Side-chain substitutions in a minibinder against the HTH iclR-type domain of nsrH

The target was the HTH iclR-type domain of the transcriptional coactivator nsrH from Aspergillus novofumigatus.

Target sequence: ASQVSEILACLRWLGEFQILACIPLMGSAPIKDIADLTNVPESRLRRIIRLTATAGFLREPERDHVAHTPL

The site was largely helical, combining nonpolar side chains with a stretch of accessible backbone. The starting design was a 79-residue minibinder that met it with two helices.

Starting sequence: SEEQRARDARELARLLQKAFRGFLAYDIRYKQHLQALVDPGISGRAAEELLASAKRLKRDADEAHDEAVEFVEAVEAQQ

Modelled complex:
């Protein structure tokens, strides 16, 4: 239950800082590059992406990279 | 019951997906608005329309988020 509330907060944060639009529709991008583009702390972004990927909304196809799920 | 928990899990997944799609749509439109501001080929009116659209999508995303929060609270209150 609290876990779902954390996921919701993560999704809102990603939207608030325009992270989702910086993730390519095809392929992946380094988390560091996204943090630099959006001017957010990389460590915070990595943690939020990790939690969001655990819920299945994003993927980490390789170390320190993020991608949209295909379906 | 097991059946109720399964129904709740499916509804929660639906609400989470709705919120996620809402924030994604907002992000894309807001980025389009920012790009329009610096593109000399795009009129000020077109840029204003993109911003208005982004604001509507933001409201929709926030509403979807709030709906999901309310559902979680209701489910937890039954326990």
């Amino acid at each position: 239950a609290s876990q779902v509330s954390e996921i919701l907060a993560c999704l809102r944060w990603l939207g608030e800082f325009q992270i989702l639009a910086c993730i390519p529709l095809m392929g992946s991008a380094p988390i560091k590059d996204i943090a630099d583009l959006t001017n957010v702390p990389e460590s915070r972004l990595r943690r939020i992406i990790r939690l969001t990927a655990t819920a299945g909304f994003l993927r980490e196809p390789e170390r320190d990279h993020v991608a949209h799920t295909p379906l | 019951s097991e059946e109720q928990r399964a129904r709740d899990a499916r509804e929660l997944a639906r609400l989470l997906q709705k919120a996620f799609r809402g924030f994604l749509a907002y992000d894309i439109r807001y980025k389009q608005h920012l790009q329009a501001l610096v593109d000399p080929g795009i009129s000020g009116r077109a840029a204003e329309e993109l911003l208005a659209s982004a604001k509507r999508l933001k409201r929709d995303a926030d509403e979807a988020h709030d709906e999901a929060v309310e559902f979680v609270e209701a489910v937890e209150a039954q326990q």

Binder helix 1 ran across the target's hydrophobic V4, L8, L11, L20 and F57 and along its segment from G15 to A21. Helix 2 lay against target A1, V4, L8 and R12. All structures and binding outcomes described here were computed predictions, not experimental measurements. Each trial made one substitution in the best design so far, termed the parent.

1. D27Y ranked far lower than the starting design. The binder's aspartate, on helix 1, had nestled among target G15, Q18, L20 and A21 and hydrogen-bonded to the backbone of I19 and L20. With tyrosine, the binder could not be placed reliably, so its new contacts were uncertain. The ring was probably too large for a space where a short polar group had reached the main chain.

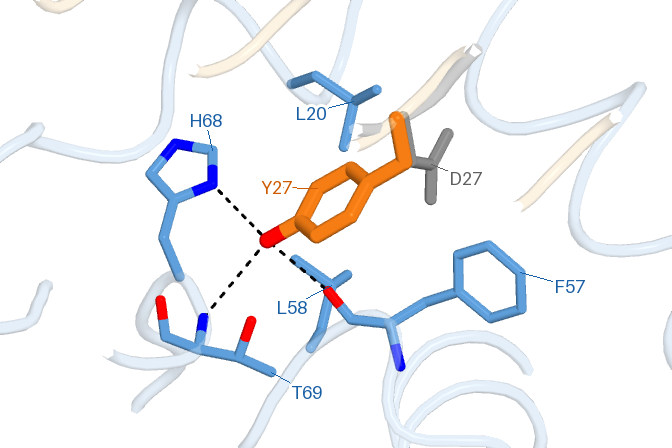
D27Y, with the old binder laid onto the new pose, showing the old side chain in gray, the new one in orange and target L20, F57, L58 and H68 in blue. The close-ups each come from a single predicted structure, whose polar contacts are dashed; some don't hold up in repeat predictions, and the text doesn't count them.

2. F23Y gave a slightly higher predicted affinity and was carried forward. On binder helix 1, the tyrosine rested against target L11, R12 and G15, just as the phenylalanine had. A hydroxyl may suit the partly polar surroundings of the arginine while the ring preserves the packing, but no new hydrogen bond appeared to explain the gain.

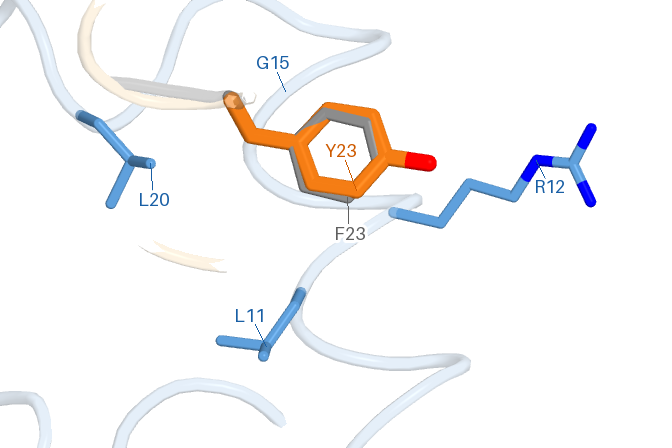
F23Y beside target L11, R12, G15 and L20.

3. L16A weakened the modelled interaction. The helix 1 leucine had filled the space between target V4, L8 and F57, whereas alanine only grazed L8, L11 and F57. Hydrogen bonds shifted elsewhere, and binder K31 lost its hold on target A21. A methyl group was presumably too short to cover this hydrophobic patch, and leucine was retained.

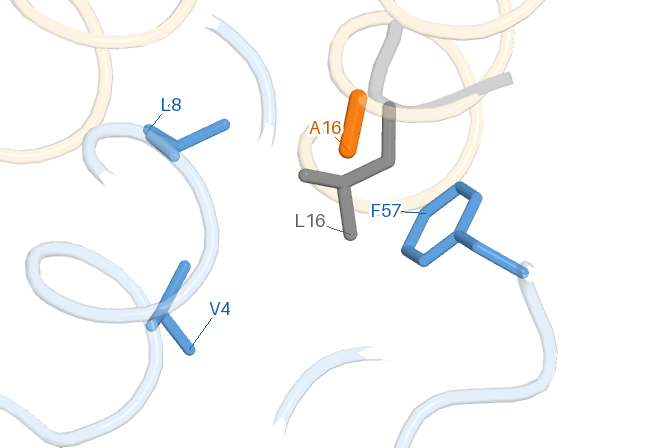
L16A with target V4, L8 and F57.

4. L12F ranked far below the parent. Leucine at this helix 1 position had sat against target V4, but the phenylalanine hardly met it. Binder V72 also lost contact with V4, although binder D66 gained a salt bridge to target R12. The rigid ring may have fitted poorly where both binder helices converged on a small valine.

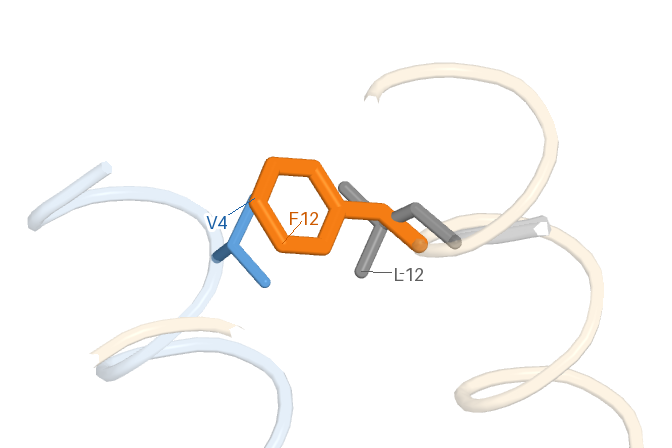
L12F next to target V4.

5. L12I made the modelled interaction slightly stronger, and it joined F23Y in the parent. Isoleucine touched target V4, as leucine had, and no other contact changed. The two side chains are equal in size but branch at different points, so the small advantage may have come from shape, which the contacts alone did not resolve.

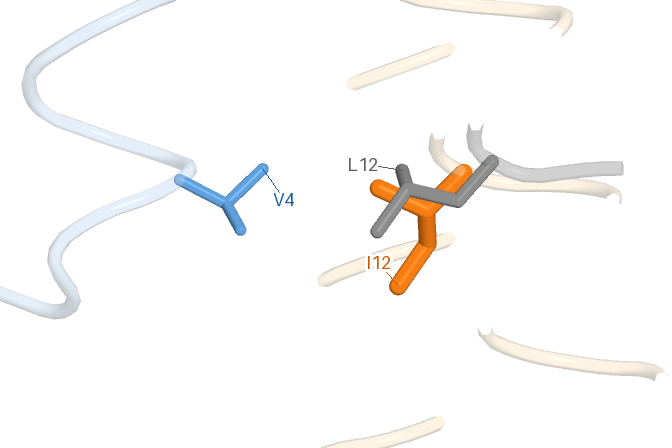
L12I and target V4.

6. With V72K, predicted affinity was lower than for the new parent. The valine on binder helix 2 had contacted target V4; lysine kept that contact and also reached and hydrogen-bonded to S5. However, binder L16 parted from target V4, binder Y26 parted from target G15, and a salt bridge between binder K58 and target E16 disappeared. The new hydrogen bond apparently did not repay the cost of placing a long, charged side chain in a nonpolar cluster.

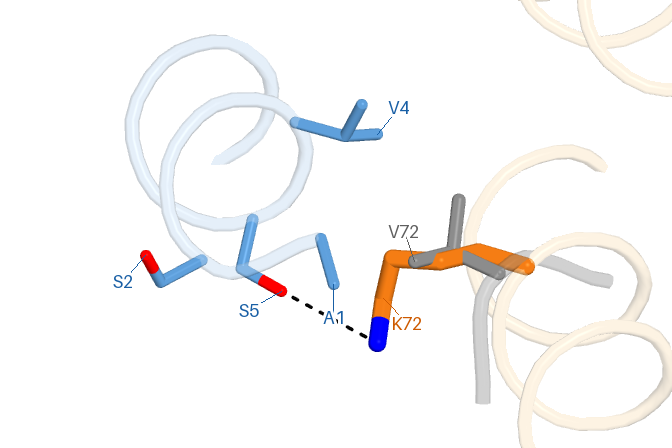
V72K near target A1, S2, V4 and S5.

7. F20V made the modelled interaction much weaker. From the middle of binder helix 1, the phenylalanine had spanned target L11, L20 and F57. Valine still met L11 and F57 but fell short of L20. In addition, binder I12 and L16 lost target V4, and binder Y23 lost target L11. These changes suggested that the large ring both filled the hydrophobic centre of the site and helped seat the rest of the helix.

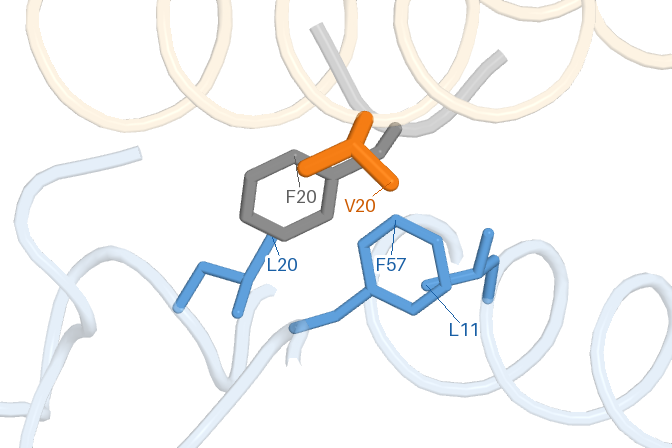
F20V among target L11, L20 and F57.

8. H65F ranked lower than the parent. On binder helix 2, the new ring lay against target L8 and R12, as the histidine had. The salt bridge from binder D62 to target R12 was lost, along with the contact of binder Y26 with target G15. One possible reading was that a wholly nonpolar ring made a poorer neighbour for the charged arginine.

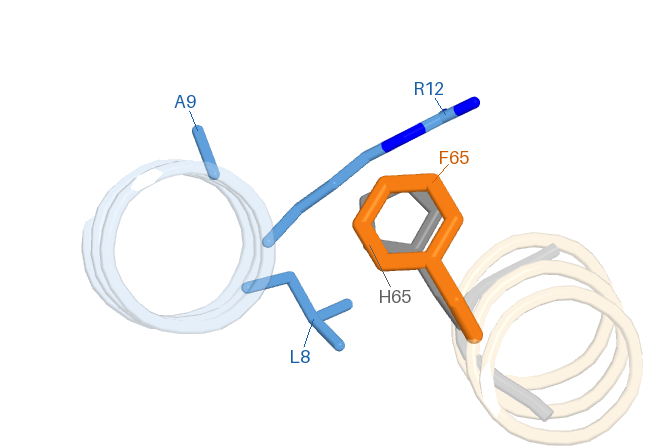
H65F alongside target L8, A9 and R12.

9. A68W lowered the predicted affinity sharply. The alanine on binder helix 2 had sat directly against target L8, and the tryptophan variant yielded no trustworthy arrangement of the complex. Alanine allows helices to approach closely, so the bulky indole most likely left no room for that approach.

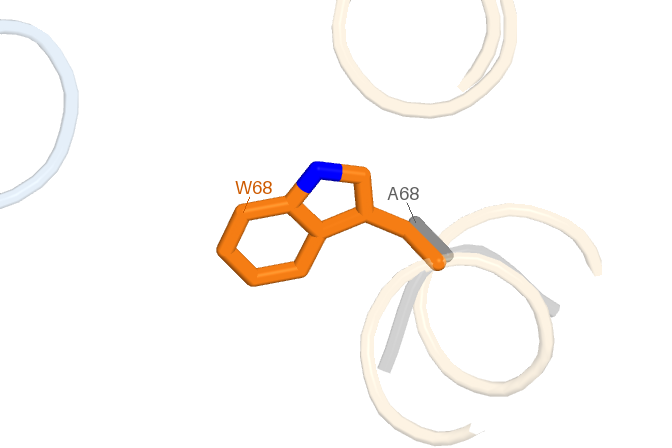
A68W, with the old binder laid onto the new pose and no target residue near enough to be drawn.

10. H65Y ranked about level with the parent and was not adopted. Tyrosine preserved the histidine's contacts with target L8 and R12, while binder D62 again lost its salt bridge to R12. Because H65F had shared that loss, the salt bridge alone could not explain the lower rank of phenylalanine. The comparison pointed instead to a preference for a ring bearing a polar group, as both histidine and tyrosine do.

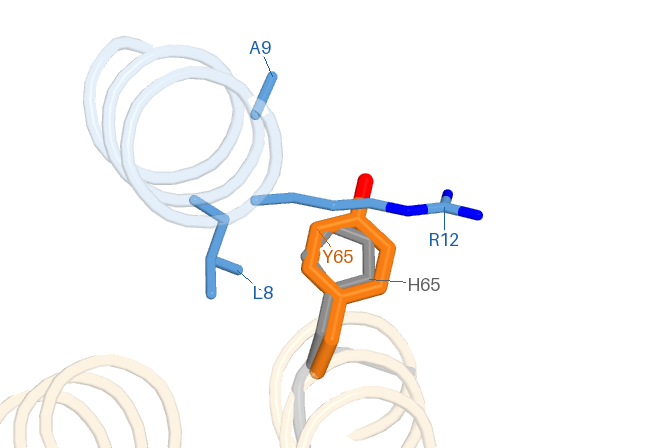
H65Y with target L8, A9 and R12.

11. Y30T slightly weakened the modelled interaction. The tyrosine on binder helix 1 had leaned on target Q18, and threonine replaced that packing with a hydrogen bond to the same residue. Several other contacts rearranged, including the loss of that between binder K31 and target A21. The broad face of the ring seemed to be worth a little more than a hydrogen bond for which water could compete.

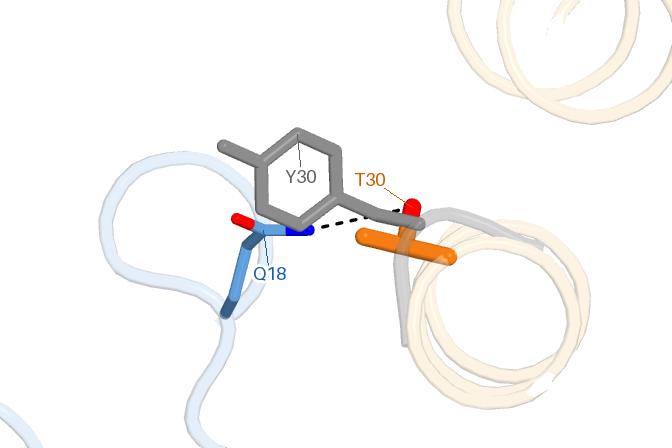
Y30T beside target Q18.

12. V72I left the predicted affinity essentially unchanged, and the parent kept its valine. Isoleucine maintained the contact with target V4, although binder I12 lost its own, and binder D62 came close to the like-charged target E16. Taken with V72K, the result suggested that this position could accommodate a little more bulk if the side chain remained nonpolar.

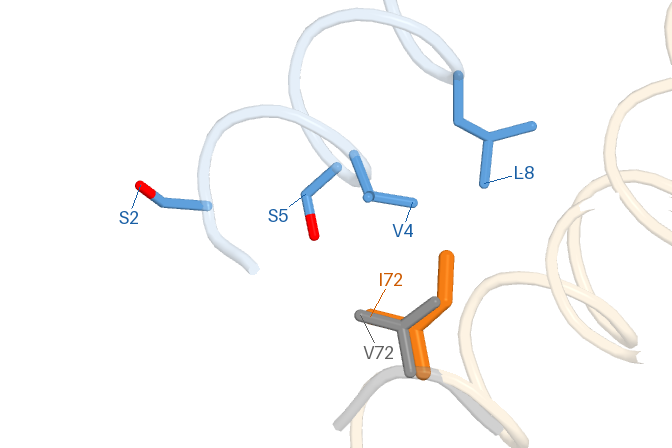
V72I near target S2, V4, S5 and L8.

13. D27R ranked far lower than the parent. Aspartate had hydrogen-bonded to the backbone of target I19 and L20, whereas the arginine variant had no dependable placement from which to read contacts. Arginine is long, and its side chain donates hydrogen bonds where aspartate accepts them. Together with D27Y, this implied a confined space unsuited to large residues.

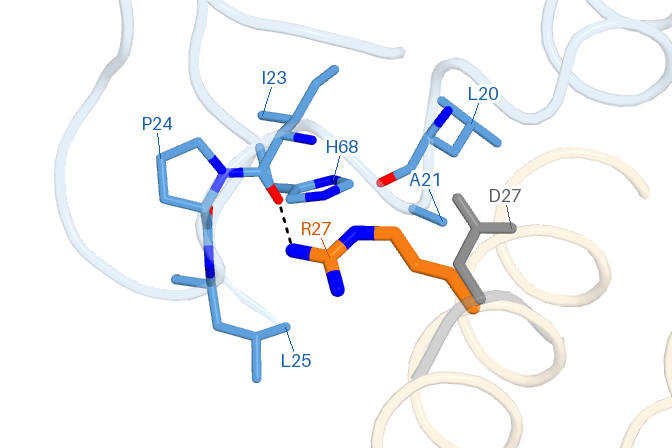
D27R, with the old binder laid onto the new pose, near target L20, A21, I23, P24, L25 and H68.

14. After K31L, the modelled interaction was about as strong as before, and the substitution was not kept. Lysine and leucine on binder helix 1 each touched target A21. The hydrocarbon part of either side chain could probably serve against so small a partner, with little apparent role for the positive charge.

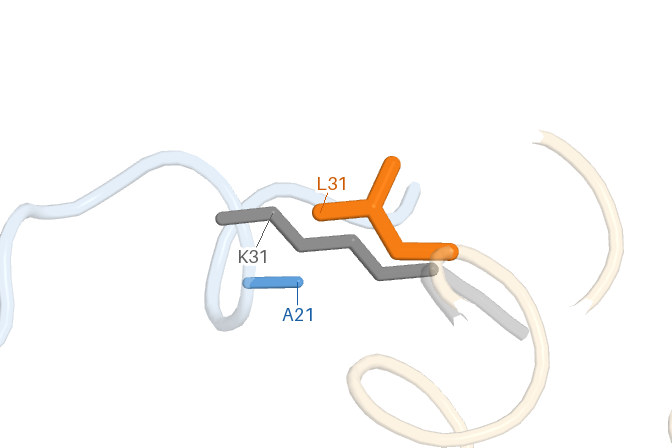
K31L next to target A21.

15. D27N raised the predicted affinity and was carried forward. Asparagine kept the aspartate's hydrogen bonds to the backbone of target I19 and L20 and added others to the backbone of G15 and to Q18, though it no longer touched A21. Binder Y26 also gained contact with target Q18. An amide is about the size of a carboxylate but can donate hydrogen bonds as well as accept them. It probably matched this backbone more completely while avoiding the cost of burying a charge.

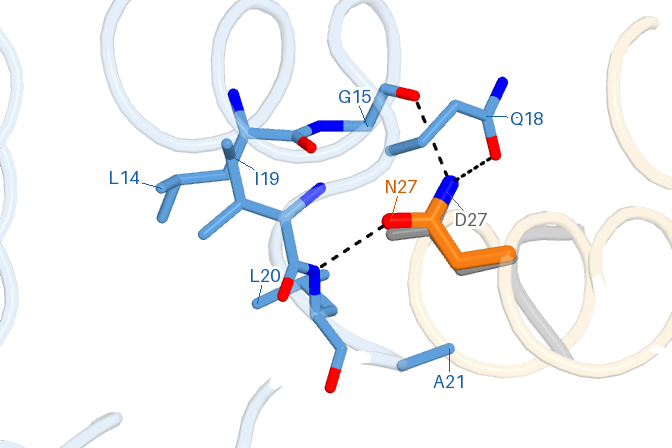
D27N among target L14, G15, Q18, I19, L20 and A21.

The best design overall was L12I/F23Y/D27N. It ranked far higher than the starting design, and its interface was predicted with confidence.

Final sequence: SEEQRARDAREIARLLQKAFRGYLAYNIRYKQHLQALVDPGISGRAAEELLASAKRLKRDADEAHDEAVEFVEAVEAQQ

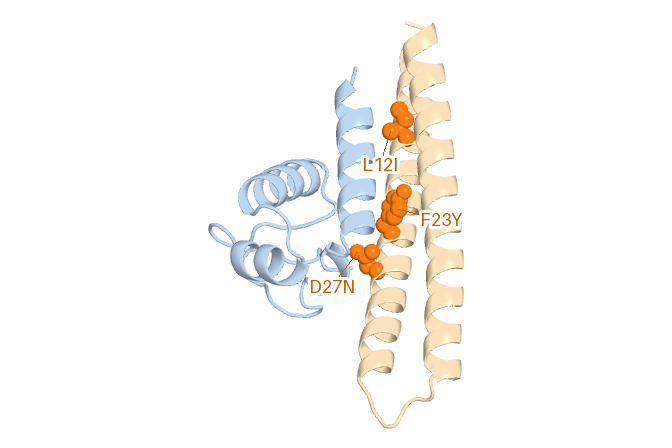
The whole final complex, with the target in pale blue, the binder in pale orange and the L12I/F23Y/D27N side chains as orange spheres.

Against this target, the predictions favored a closely fitted hydrophobic face next to a compact polar anchor. The anchor was binder position 27, where asparagine suited the backbone of target G15, I19 and L20 better than aspartate did. The hydrophobic face was best served by a large ring at binder position 20, spanning target L11, L20 and F57, with leucine at binder position 16 and a small alanine at 68. Around target V4, branched aliphatic side chains were preferred: isoleucine, narrowly over leucine, at binder position 12, and valine or isoleucine at 72.

Near target R12 and Q18, the predictions leaned toward rings with a polar group, namely histidine or tyrosine at binder position 65 and, by slight margins, tyrosine at 23 and 30. Binder position 31 accepted lysine or leucine alike. The changes most disfavored in the binder were bulky residues at 12, 27 or 68 and loss of the ring at 20, followed by truncation at 16, lysine at 72 and a wholly nonpolar ring at 65.